Side-chain swaps in a minibinder against an Eggerthella lenta 5'-nucleotidase domain protein

The surface this binder covers is mostly loops, with a short helical stretch and a little strand, and it mixes hydrophobic side chains with charged groups and exposed backbone. It belongs to a 5'-nucleotidase C-terminal domain-containing protein from Eggerthella lenta. The binder is a 64-residue miniprotein with three helices.

Target sequence: MKSNKSETQIGDVVAHIERDLSREETVRYFADAFREYGGTDLCLMLPGGMADGQMHPYGISGKLYEGELHANELTVLLPNAGKPVPTLAPARISGEDLRAVLESGRTFERKDASREALAPFRYEVSGAEVDYDADRKVRSLKVNGVEVADEDVFTVTYFDGAVETSRLTDAAVSDVKPAPAFTACKAAR

Starting binder: MSLEEIVAELSKGYVSKEAFEKKKRLLKEYNERRGELSEEERAQLDVAIKLQRAYDDGEEFLNQ

Predicted starting complex, target first:
Amino acid sequence: MKSNKSETQIGDVVAHIERDLSREETVRYFADAFREYGGTDLCLMLPGGMADGQMHPYGISGKLYEGELHANELTVLLPNAGKPVPTLAPARISGEDLRAVLESGRTFERKDASREALAPFRYEVSGAEVDYDADRKVRSLKVNGVEVADEDVFTVTYFDGAVETSRLTDAAVSDVKPAPAFTACKAAR
Amino acid sequence: MSLEEIVAELSKGYVSKEAFEKKKRLLKEYNERRGELSEEERAQLDVAIKLQRAYDDGEEFLNQ
């Protein structure tokens, strides 16, 4: 009896990518998709990568290229926080913390013996319009065309580990859920 | 090592440095002989190349 092993290993086609995307465009593509999936005001997403055979676990690892995107590519592209399954979480973030997160980015240590801090990884955000000045400070930050006040509160989707929990409220970590099948997220493209 | 095994390993989202470089060399060798592969092997090769590309993109980004 013939097995369907090759179909399982390749995975279903989950999207058609219209053209090669840059690193920034790729991270935004996923931020848009997961914002829609999460049903939140915002999604915060990091770029990620591979160094010395070690995948950086908190960001999108590669770029999207024109053509078909297969489900098994998501296991490599999506951040997993060092866990077997990528995990999305919902949370709340204040306008003050959103601005701070966008300005500071997220810093990680190298995973080799040096343990040196990497340069800050800068977020892409879906659901907000951000304008930076020359010093990478937020000059304007708007949600639905309205400038964000420090006391505003937004719902946000993020991959576990990508945003420091001190910036979040409402049990973001305790409500961690497995990442959805990609077919649920491709509607944003 | 078969293409099926390479795809399975690359799909885990983590590959040791040594295994990573070995798989890169194997994929180059398979690709040079693409015309000799079966339809199923060519499909597996194409997937493996795409997965390897994601790892290569990540390395390039982190080494900027």

The structures here are computed models, so every effect on binding is a prediction and not a measurement. Each mutant is made from the best design so far, called the incumbent, and compared with it. Swaps always refer to the binder.

1. What happens with V7T/E40G, one swap in helix 1 and one in helix 3? The pair is predicted to weaken binding greatly. In the starting design, V7 grazes target Q9 and N72, and E40 grazes target S6; the mutant has no reliable bound position. Threonine adds polarity and glycine tends to loosen a helix, so either could matter, but such light contacts do not explain so large a loss.

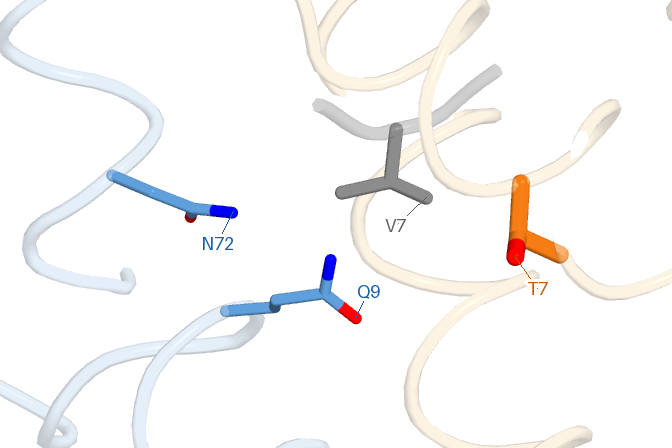
V7T laid onto the earlier design's pose, with the old side chain in gray, the new one in orange, and target Q9 and N72 in blue. Each close-up shows one of several predicted models, with close polar atoms joined by dashes; the text follows the consensus of the predictions, so the two can differ.

2. Suppose a valine and an alanine trade places, as in V7A/A54V? This is computed to be unfavorable. Binder A54, in helix 3, lies just within reach of target S61, G62, V76 and L77. The mutant cannot be placed with confidence, leaving it open whether the cost comes from a branched valine there or from trimming position 7.

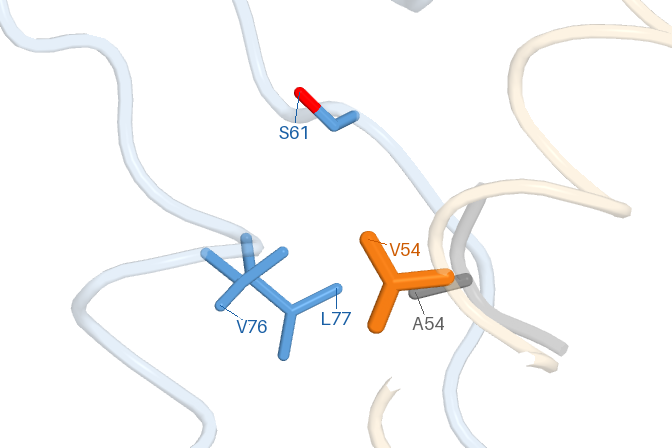
A54V with target S61, V76 and L77.

3. What does F61M do near the end of helix 3? It is predicted to weaken binding. The binder's phenylalanine rests against target R23, P47, G48 and F121, while the methionine mutant yields no dependable arrangement. A flat, rigid ring probably suits the proline and aromatic surfaces here better than a flexible chain does.

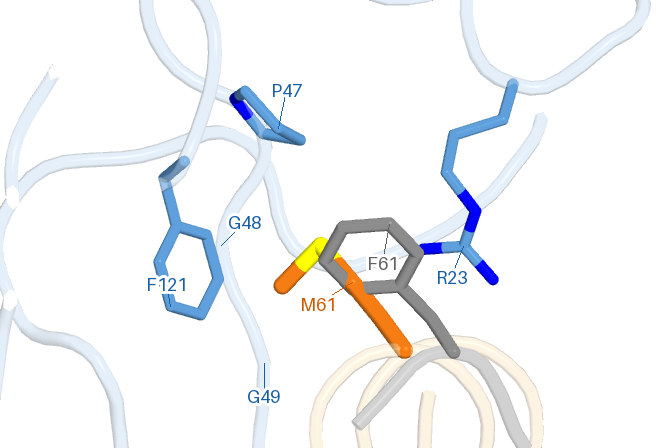
F61M among target R23, P47, G48, G49 and F121.

4. How does R53L fare in the same helix? The swap is computed to be strongly unfavorable. Binder R53 lies against target Y65, and with leucine the binding mode becomes uncertain. Arginine can offer an aromatic ring both a long flank and a positive charge, so leucine may lack the reach or the electrostatics, hydrophobic though it is.

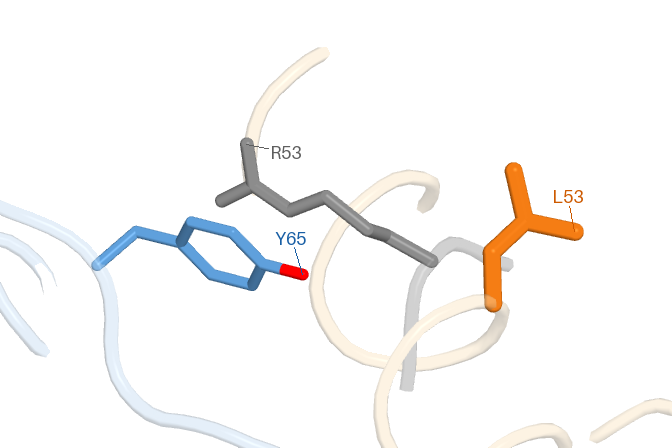
R53L laid onto the earlier design's pose, beside target Y65.

5. What if helix 3 takes two tryptophans, K50W/E59W? Binding is predicted to weaken sharply. Binder K50 forms a salt bridge with target E73 and hydrogen bonds to target H70 and the backbone of E68. Binder E59 bonds backbone to backbone with target M50. No trustworthy complex emerges for the mutant. Losing lysine's polar network is a plausible cause, although the swaps are not separated.

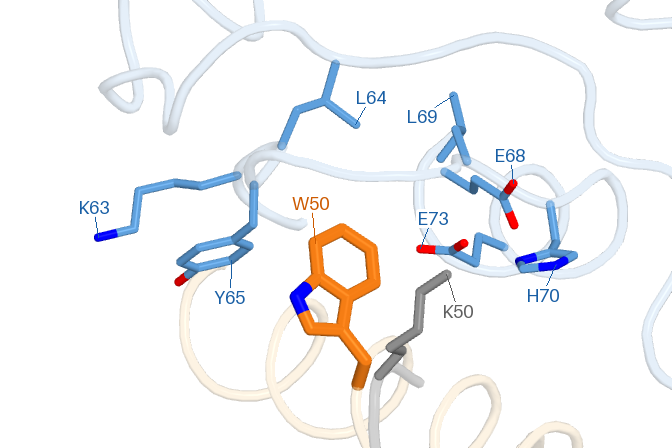
K50W laid onto the earlier design's pose, with target residues including Y65, E68, H70 and E73.

6. What comes of giving a helix 3 glycine a side chain, with G58K? Predicted binding is essentially unchanged, and the starting design remains the incumbent. G58 makes backbone hydrogen bonds with target M50 and S61; the lysine instead leans on target S61 and V76 and bonds to the V76 backbone. Elsewhere, binder A54 gains contact with target V76, but the binder's K50 salt bridge is among the losses. The changes appear to cancel.

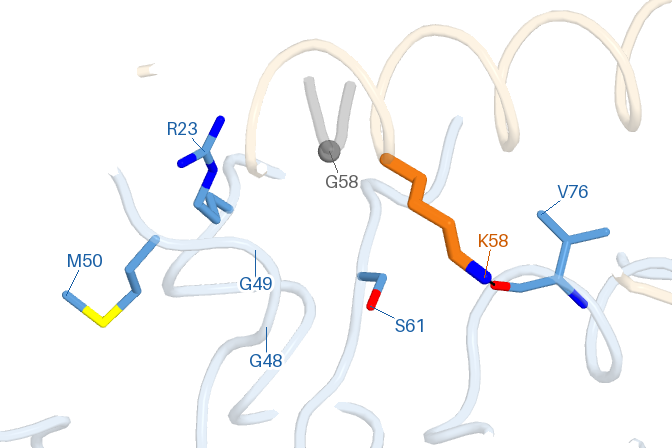
G58K with target R23, G48, G49, M50, S61 and V76.

7. And A54H, on its own? It is predicted to strengthen binding, and the mutant becomes the incumbent. Where alanine only skims the surface, histidine reaches target E73 and L77 and makes a hydrogen bond to E73. The likely benefit is a ring that fills spare room while offering the acid a polar partner, which the valine tried earlier cannot offer.

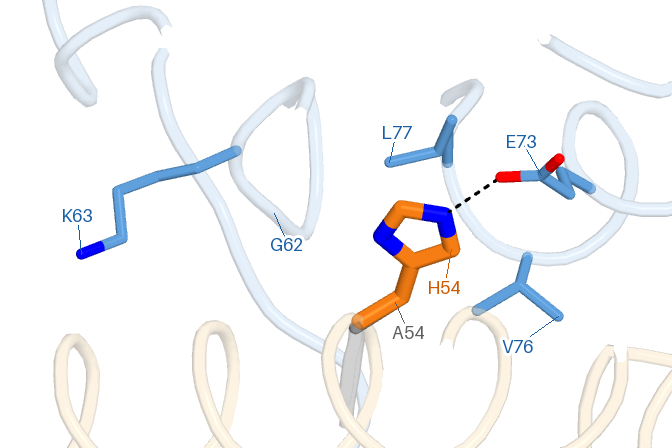
A54H with target G62, K63, E73, V76 and L77.

8. With H54 in place, what follows from Y14M/N63L, in a loop and at the end of helix 3? The combination is computed to be unfavorable. Binder Y14 brushes target M50, its replacement brushes target G82, and position 63 has no lasting contact either way. Elsewhere, binder E4 gains a hydrogen bond to target Q9, while binder V47 loses target H70 and binder G58 loses its bond with target S61. The effect may be indirect, and neither swap can be singled out.

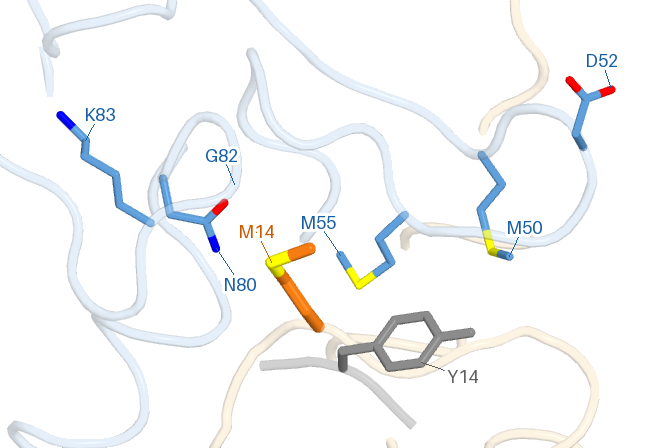
Y14M with target residues including M50, D52 and G82.

9. What about two conservative swaps, E4D/V47L? Together they are computed to be favorable, and both pass into the incumbent. In helix 1, aspartate keeps glutamate's contact with target Q9. In helix 3, valine meets target I10 and H70, and leucine extends that to N72 and E73. Binder A8 also settles against target Q9, and binder H54 against target Y65. Leucine's longer reach is an attractive explanation, but D4 may share the credit.

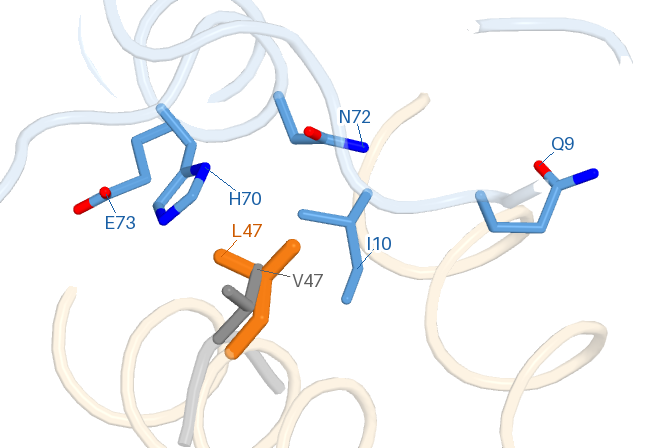
V47L with target Q9, I10, H70, N72 and E73.

10. Where does a further increase in size, L47F, lead? It is predicted to weaken binding. Phenylalanine retains target I10, N72 and E73 but gives up H70. Binder D4 gains polar contacts with target K5 and Q9, yet binder A8, S11 and Q44 lose contacts with target Q9, N72 and I10, respectively. The ring seems to unsettle its neighbors in a site that leucine fits more closely.

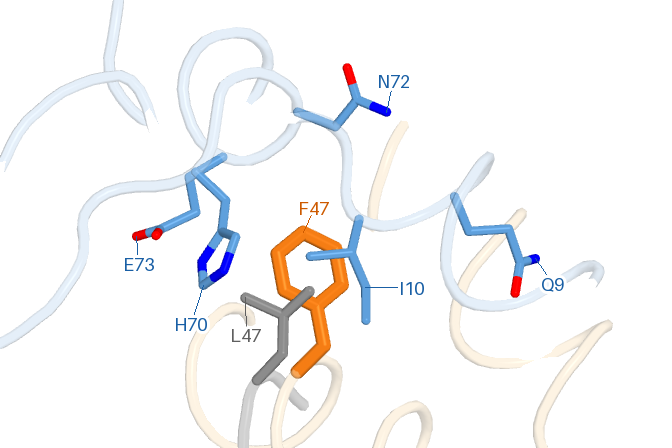
L47F with target Q9, I10, H70, N72 and E73.

11. What is the effect of K50V alone? It is computed to be highly unfavorable. The incumbent's lysine lies along target E73, pairs with its charge and bonds to the backbone of target E68. A short, neutral valine can supply neither polar interaction, and the mutant finds no convincing placement. This isolates position 50 as important, probably for both reach and charge.

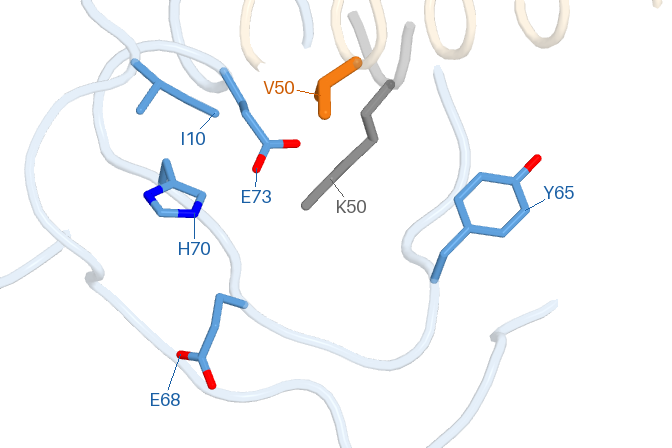
K50V with target I10, Y65, E68, H70 and E73.

12. How does helix 3 respond to L47S/F61M? These swaps are predicted to weaken binding by a wide margin. Serine keeps target I10 and hydrogen bonds to N72, but lacks leucine's contact with H70 and E73. Methionine keeps target R23 and P47 and adds S61, while letting go of G48 and F121. F61M is already unfavorable alone in the starting design, and thinner packing at both sites plausibly accounts for this larger loss.

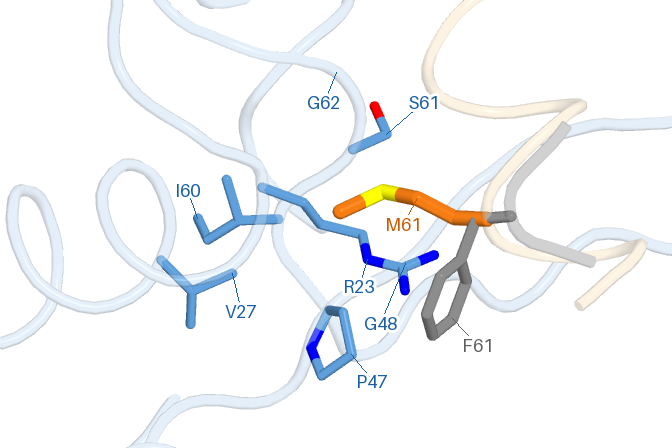
F61M with target residues including R23, P47, G48 and S61.

13. What should we expect from K50R/R53F, which keeps one positive charge and replaces another with a ring? The mutant is computed to be very unfavorable. In the incumbent, K50 engages target E68 and E73 and R53 meets target Y65; after the swaps, the complex is too uncertain to read. Arginine may not reproduce lysine's geometry, or position 53 may need its charge, and this pair cannot tell us which.

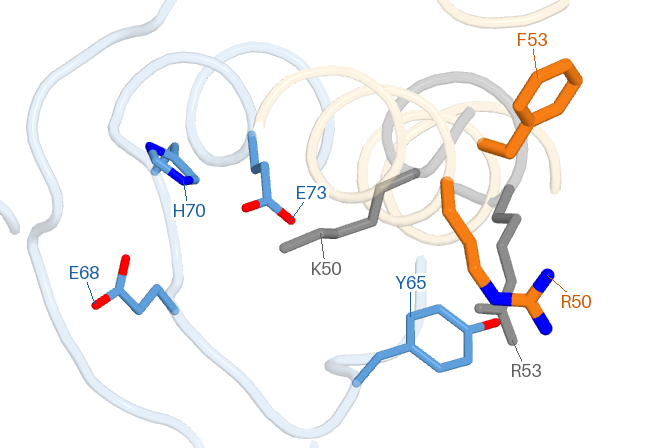
K50R/R53F laid onto the earlier design's pose, with target Y65, E68, H70 and E73.

14. What of F20L/A43K, in helices 2 and 3? Binding is predicted to strengthen, and the incumbent takes both swaps. Position 20 makes no persistent target contact before or after, and lysine at 43, like alanine, only grazes target I10. Binder H54 does gain contact with target V76. A subtle adjustment of the helices is possible, but the contacts of the swapped residues do not explain the gain.

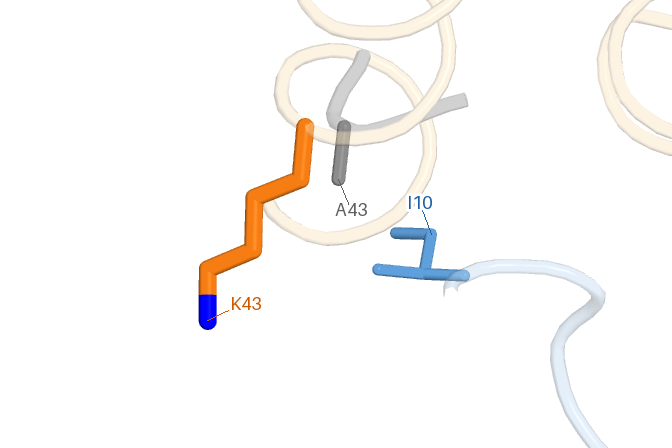
A43K near target I10.

15. Back in helix 1, how does D4N/V7A turn out? It is predicted to weaken binding severely. Binder D4 and V7 both sit against target Q9, with D4 bonding to its backbone, and neither replacement holds a stable contact. The binder shifts, and its S11, L47 and L51 lose interactions with target N72. Helix 1 may therefore help position helix 3, though the share of each swap is unknown.

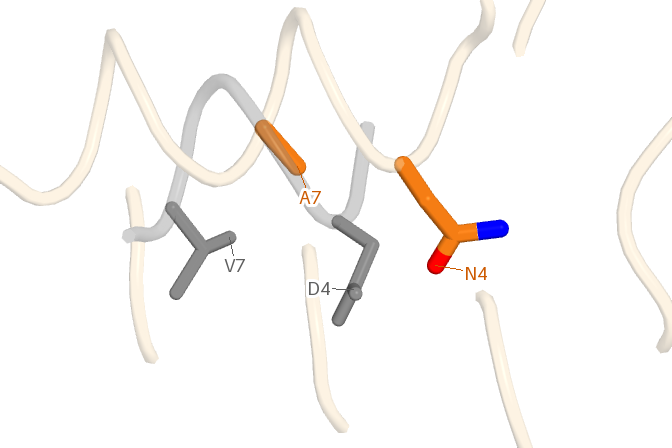
D4N/V7A with the old binder laid onto the new pose and no target residue close enough to be drawn.

16. What does a larger loop residue, S16Y, bring? Its computed effect is about neutral, so the incumbent keeps serine. That serine scarcely reaches target G53, whereas tyrosine lies against both D52 and G53. Added contact need not pay, perhaps because an acidic loop offers little hydrophobic surface for a ring to bury.

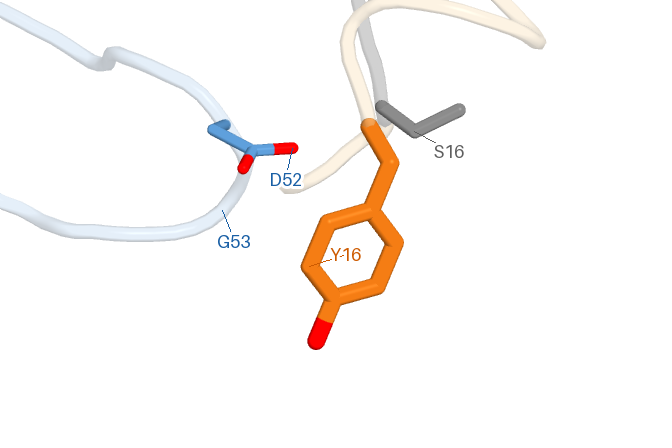
S16Y with target D52 and G53.

17. How do things change with Y55M/D57Q in helix 3? The pair is computed to be heavily unfavorable. Methionine keeps tyrosine's contact with target V76 but loses M50. Glutamine still touches target G62 and K63, but the hydrogen bonds from binder D57 to target Y65 and the K63 backbone are gone, as is the bond from its own backbone to target R23. Binder F61 also parts from target F121. Lost packing and lost hydrogen bonds could both contribute.

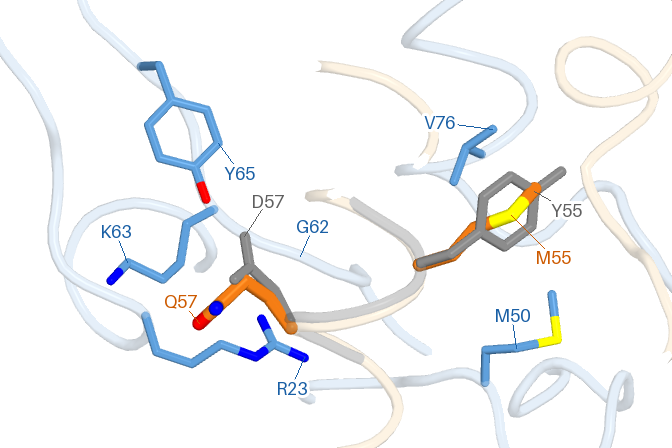
Y55M/D57Q with target R23, M50, G62, K63, Y65 and V76.

The best design overall is mutant 14, which carries E4D/F20L/A43K/V47L/A54H. Together these swaps are predicted to strengthen binding greatly over the start, and the interface is modeled with confidence.

Final binder: MSLDEIVAELSKGYVSKEALEKKKRLLKEYNERRGELSEEERKQLDLAIKLQRHYDDGEEFLNQ

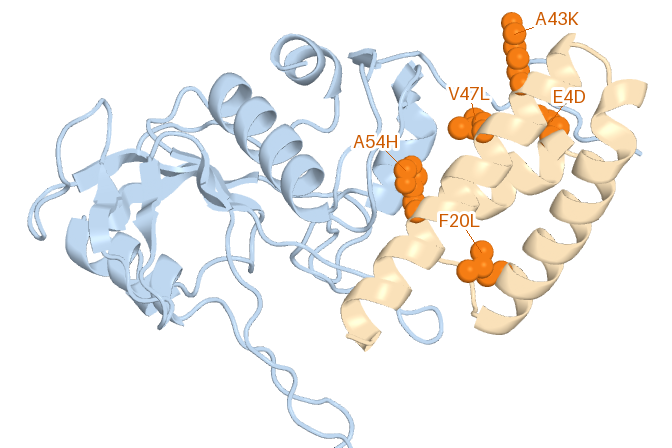
The whole final complex, with the target in pale blue, the binder in pale orange and side chains that differ from the start as orange spheres.

What, then, does this target want? The predictions favor an interface carried by binder helix 3, with packing and polar residues interleaved. For packing, they favor a medium-sized leucine at 47 against target I10, H70, N72 and E73, and an aromatic ring at 61 against target P47 and F121. Around target E73 they favor lysine at 50 for a salt bridge and histidine at 54 to fill space and hydrogen bond, with arginine at 53 along target Y65.

On the less direct evidence of paired swaps, they also favor keeping binder Y55 over target M50 and V76, the short acid D57 with its hydrogen bonds, and binder D4 and V7 against target Q9. Binder L20 and K43 are favored as a pair, for unclear reasons.

The predictions argue against hydrophobic replacements for the basic residues at 50 and 53, a bulky ring or probably a very small residue at 47, and a flexible chain in place of the ring at 61. The new contacts offered by lysine at 58 or tyrosine at 16 bring no clear predicted gain.